Student: The target site has an aspartate on a strand, met by two tyrosines and a lysine from the binder. Which proteins are these?

Tutor: The target is a beta/gamma crystallin domain-containing protein from Streptomyces, possibly just one domain of it, and the binder is a nanobody. Every structure and outcome here is computed, not measured.

Student: These are the sequences, each numbered consecutively rather than by an antibody scheme.

Target: MARRLTRPAEDRRAFVIDHVECRGGENFLKIWSHSDGRDSVDCYANRGRTDFGGWWVDRISTGNNDLIYYDENGDSVKIERWHDITFPNRPPKVTAIEIL

Starting nanobody: QVQLVESGGGLVQAGGSLRLSCGASGTTFGIRIMGWYRQASGKQRELVASIYRDGGAKYADSVKGRFTISRDNAKNTVYLQMNSLKPEDTAVYYCKAYVIERGVLDYYWGQGTQVTVSS

Predicted structure:
């Protein structure tokens, strides 16, 4: 029987969110963004935080995740799970994201 | 559409106190976050404090312990209690509201109110 291992306390302070393939997961956090004429769609799972690179976000589908995003002005905005949000007028330039 | 109107700005001596108010009108049901920003002459607008619908608040380091944000959800109004004011707090203070309605997130600014702290 494989024993579950606990991580040292230091590993809990700065967990990086899992960047995952978008296929096969309606439960994933899914973010549509653009920068320099390019579009990207990125999927994430599990608690954690990552830099987002300052891309302009066009749409967020939170799936089974509670999200905080951080924009270039220092604002933080929480979007609870099971929301599908668009930003048609003023896409935020997102510098970091966090799944709670 | 949401309209925001700030009030309560003015001239105050260093060490004094001032209370800003921001009333929201229009389609206010979708307001999720309200906050205060300030812009000193020649500088970029910066976050001072923000508050979520459930009362969770965030503060800039420069104002922690001196400023308190609060909101009255029934009146769709956010307040900024500013104590122990310093000349460095001189700025135009703007109210901002983030709104989610019908799956669209957007934000609105107020017109600003001047706060001047004399030494």

What happens with Y98->H, in the binder's CDR3?

Tutor: Predicted affinity falls. Y98 hydrogen bonds to that aspartate, target D75, and packs against it and V77. The histidine candidate has no reliable pose, so its contacts are unknown, but a shorter ring may struggle to do both jobs.

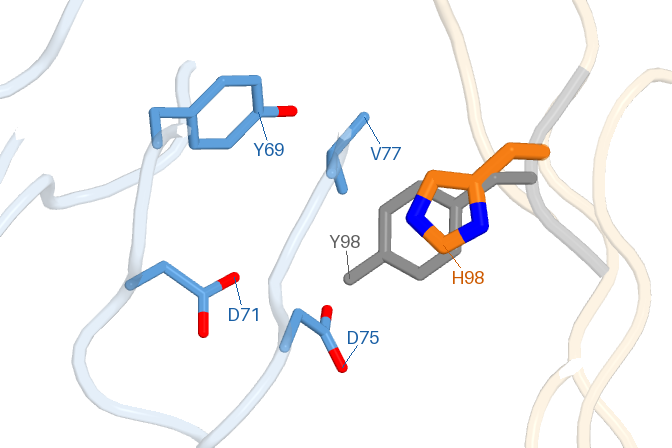
Y98->H near target D75 and V77, with the old side chain gray, the new one orange and target residues blue. Only one of the repeated predictions is pictured each time, with dashes for its possible hydrogen bonds; the text follows the consensus of the predictions, so the two can differ.

Student: And Y98->N?

Tutor: Again predicted affinity falls, and the pose is uncertain. Asparagine can donate a hydrogen bond, but probably lacks the reach and broad surface that tyrosine offers target D75 and V77.

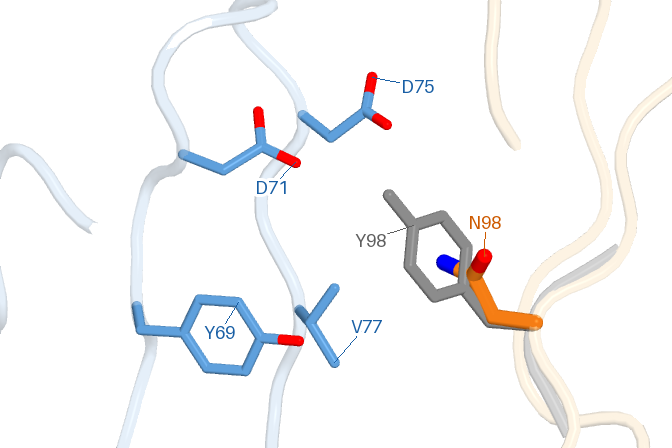
Y98->N, overlaid on the earlier pose, near target D75 and V77.

Student: What about L105->H, further along CDR3?

Tutor: It lowers predicted affinity. L105 rests against target I79, I85 and F87 while its backbone pairs with T86. No trustworthy pose emerges for histidine, whose polar ring plausibly suits this hydrophobic patch poorly.

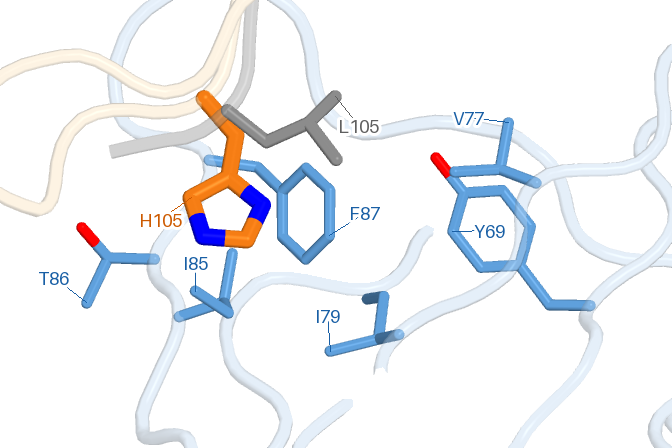
L105->H, overlaid on the earlier pose, near target I79, I85 and F87.

Student: How does Y107->Q fare?

Tutor: Predicted affinity drops. Y107 lies against target R90 and hydrogen bonds to it through the backbone. Glutamine keeps that backbone, so the lost ring, a good surface for arginine, is the likelier cause, though the new pose is unresolved.

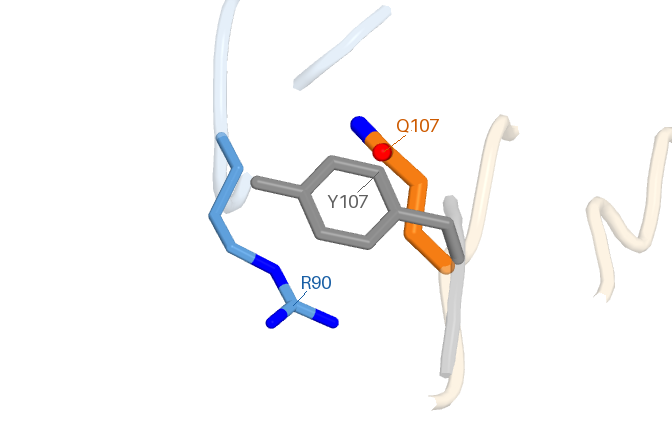
Y107->Q, overlaid on the earlier pose, beside target R90.

Student: Suppose K58->R in CDR2 joins Y98->N.

Tutor: Predicted affinity falls, with no dependable pose. K58 hydrogen bonds to the backbone of target G74, as arginine might too. Since Y98->N is already unfavorable alone, we learn little about the arginine.

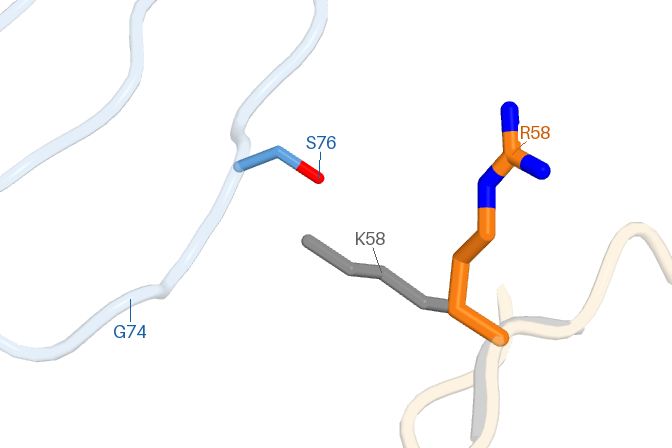
K58->R, overlaid on the earlier pose, near target G74 and S76.

Student: What do V104->I and D106->Y do together?

Tutor: They reduce predicted affinity and leave the placement in doubt. V104 packs against target P88, while D106 hydrogen bonds to N89 and forms a salt bridge with R90. Losing the charge is the more drastic change, but this candidate cannot separate the two.

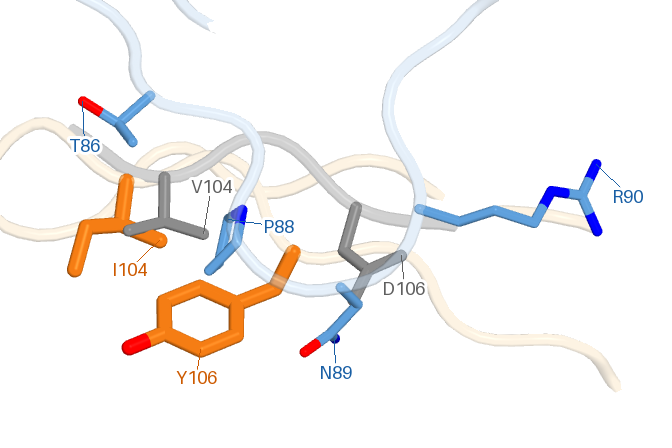
V104->I and D106->Y near target P88, N89 and R90.

Student: And Y52->K in CDR2 with G103->R in CDR3?

Tutor: Predicted affinity goes down, without a settled pose. Y52 hydrogen bonds to target S76 and leans on K78, which a lysine might repel. G103 makes backbone hydrogen bonds with T86, where a large side chain might strain the loop. Either could be responsible.

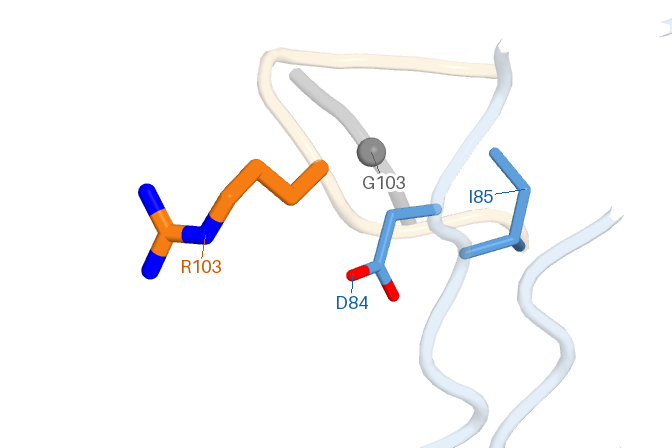
G103->R near target D84 and I85.

Student: What about D106->T alone?

Tutor: That lowers predicted affinity, and the pose is unclear. Threonine could still hydrogen bond to target N89, but it cannot replace aspartate's salt bridge with R90.

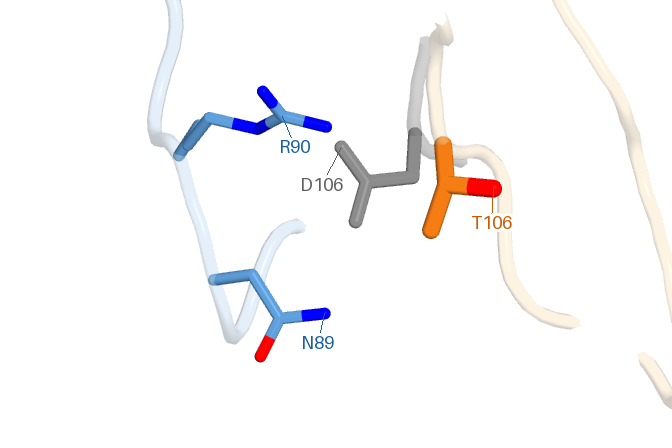
D106->T, overlaid on the earlier pose, near target N89 and R90.

Student: How about Y52->G with Y98->F?

Tutor: Predicted affinity falls, and the binder cannot be placed with confidence. Glycine removes the side chain meeting target S76 and K78. Phenylalanine keeps a ring for V77 but lacks the hydroxyl for D75. The two effects cannot be told apart.

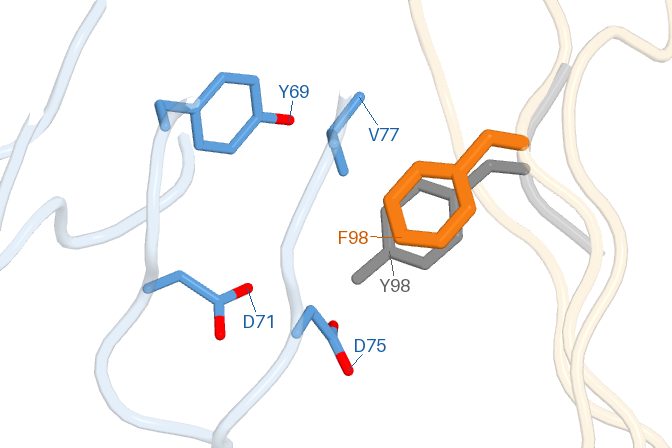
Y98->F near target D75 and V77.

Student: And D106->S?

Tutor: Predicted affinity declines, again with a doubtful pose. Serine is unbranched, so threonine's branching is unlikely to be the whole problem. All three replacements here remove the negative charge facing target R90, which suggests that charge matters.

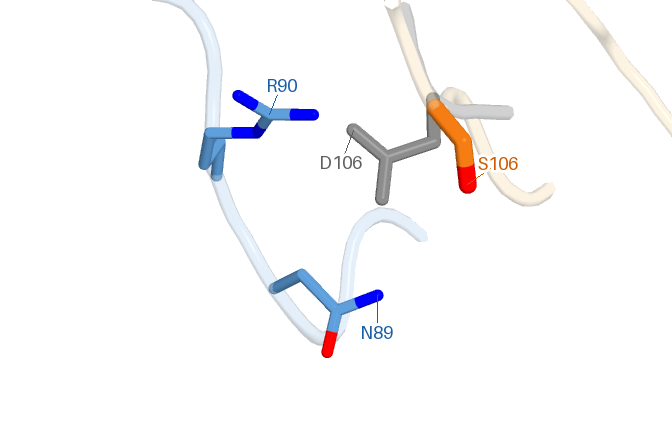
D106->S, overlaid on the earlier pose, near target N89 and R90.

Student: What does R32->A in CDR1 do?

Tutor: Predicted affinity rises, making this the best design so far. R32 forms a salt bridge with target E80, whereas alanine has no lasting contact, so the contacts don't explain the gain. Perhaps the bridge fails to repay the cost of immobilizing and desolvating a long side chain.

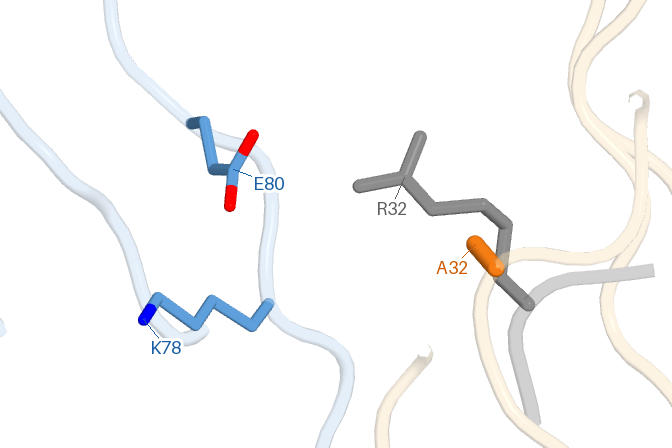
R32->A near target K78 and E80.

Student: With A32 carried forward, what about L105->M and Y107->I?

Tutor: Predicted affinity falls sharply, and no credible pose remains. Methionine is hydrophobic but more flexible than leucine, and may fit target I79, I85 and F87 less snugly. Isoleucine, like glutamine, offers R90 no ring. Their shares of the loss are unknown.

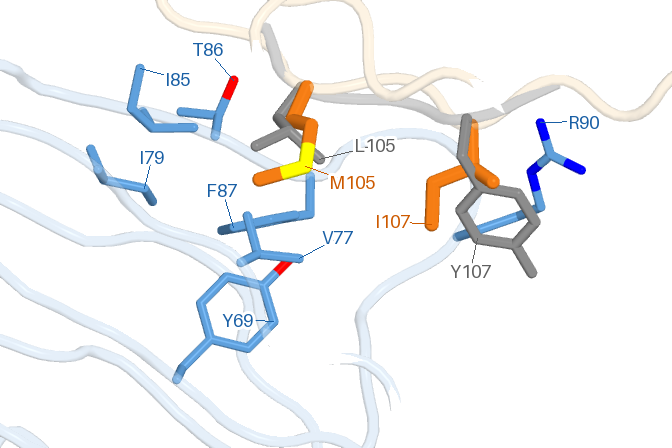
L105->M and Y107->I, overlaid on the earlier pose, near target I79, I85, F87 and R90.

Student: And D54->E in CDR2 with D106->P?

Tutor: There is a large fall in predicted affinity, with an unreliable pose. D54 only grazes target K78, and glutamate preserves its charge. Proline removes the charge facing R90 and constrains the backbone, making it the likelier cause, though it isn't isolated.

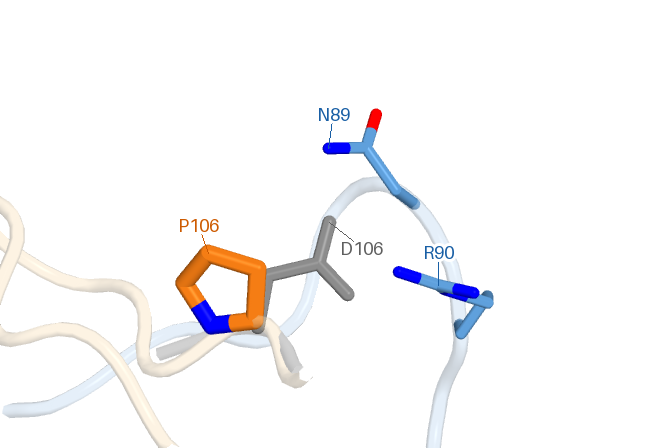
D106->P, overlaid on the earlier pose, near target N89 and R90.

Student: What does V104->I do by itself?

Tutor: Predicted affinity holds about level, so it isn't kept. Isoleucine packs against target P88 just as valine does. That tolerance points to D106->Y as the trouble in their earlier pairing, although that candidate still had R32.

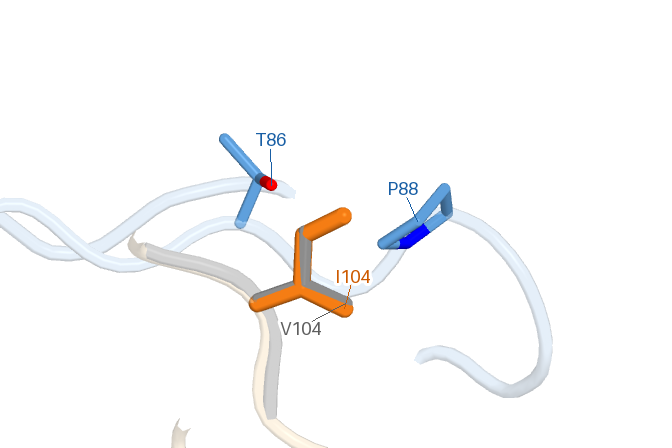
V104->I near target T86 and P88.

Student: And Y52->G by itself?

Tutor: Predicted affinity falls. In the best design so far, Y52 packs against target K78, while glycine makes no consistent contact. The ring probably helps by covering the lysine's hydrocarbon stem. This loss could also account for the earlier pairing with Y98->F, leaving phenylalanine's effect open.

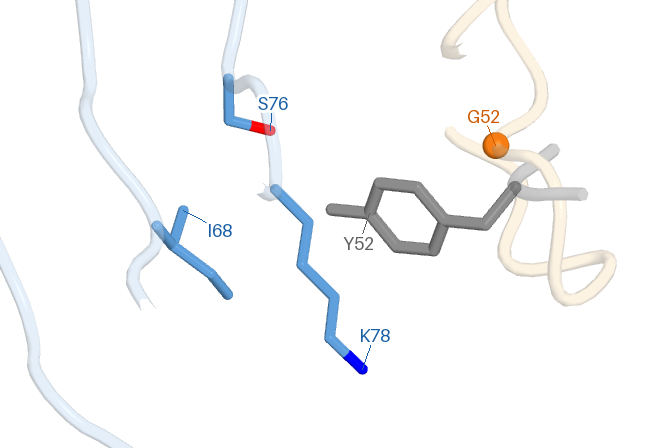
Y52->G near target I68, S76 and K78.

Student: What comes of G103->H with Y107->N?

Tutor: Predicted affinity drops steeply, and the pose is undetermined. Histidine adds bulk where the glycine backbone meets target T86, and asparagine removes the ring from R90. Both echo earlier losses, but glycine is only ever replaced alongside another residue, so its importance is less certain.

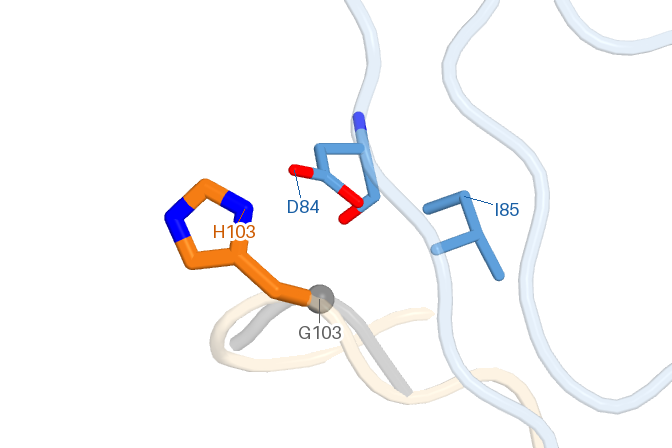
G103->H near target D84 and I85.

Student: How about K58->N with V104->I?

Tutor: Predicted affinity rises, and both replacements enter the best design so far. K58 by now only brushes target Y70 and S76, and asparagine just brushes S76. I104 still rests on P88. Since V104->I alone changes little, the gain probably comes from K58->N or the combination, though the contacts don't show why.

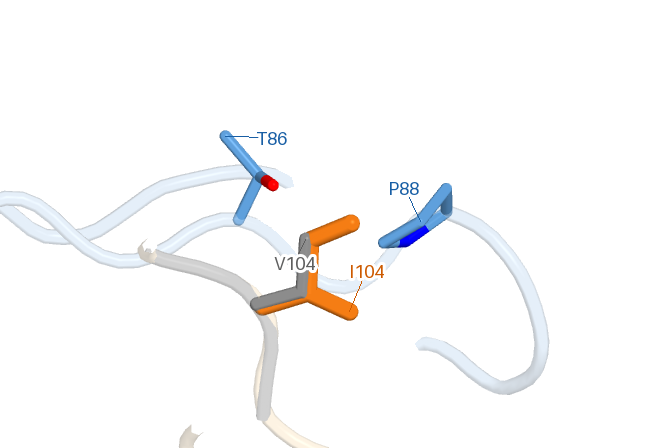
V104->I beside target T86 and P88.

Student: And I33->T in CDR1?

Tutor: Predicted affinity rises greatly, and the replacement is kept. I33 packs against target V77, whereas threonine only skims S76, V77 and K78. Meanwhile, binder R53 gains a salt bridge with target E80. The smaller, more polar side chain may let neighboring CDR2 settle closer.

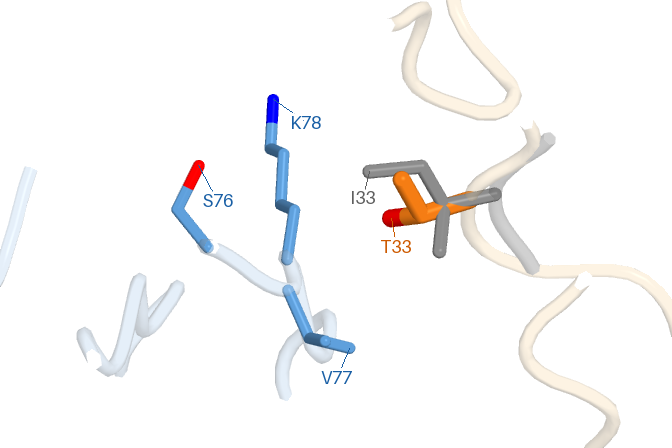
I33->T near target S76, V77 and K78.

Student: Which design is best overall?

Tutor: That one, combining R32->A, I33->T, K58->N and V104->I. Its predicted affinity is far above the starting design's, and its interface is modelled with confidence.

Final nanobody: QVQLVESGGGLVQAGGSLRLSCGASGTTFGIATMGWYRQASGKQRELVASIYRDGGANYADSVKGRFTISRDNAKNTVYLQMNSLKPEDTAVYYCKAYVIERGILDYYWGQGTQVTVSS

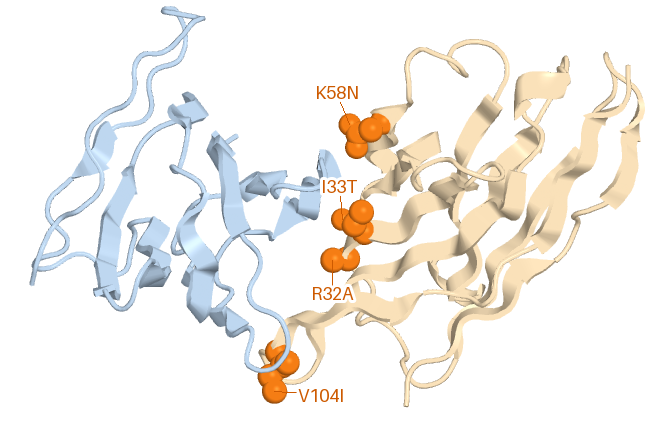
The final complex, with the target pale blue, the binder pale orange and side chains that differ from the start as orange spheres.

Student: So what does this target want from a binder?

Tutor: The predictions favor a CDR3 that pairs its backbone with target T86 and supplies well-matched side chains: tyrosine at 98 for D75 and V77, leucine at 105 for I79, I85 and F87, aspartate at 106 for N89 and R90, and tyrosine at 107 against R90. Position 104 accepts valine or isoleucine against P88, and glycine is the cautious choice at 103.

In CDR2, they favor tyrosine at 52, which in the final model covers target I68, V77 and K78 and hydrogen bonds to S76. Binder R53 and D54 pair with E80 and K78, Y37 and K96 meet D75, and I100 packs against I85, though none of these five is varied alone.

At the margins, they favor smaller residues: alanine at 32, threonine at 33 and probably asparagine at 58. They argue against removing the tyrosine rings at 52, 98 or 107, putting a polar residue at 105, or neutralizing 106.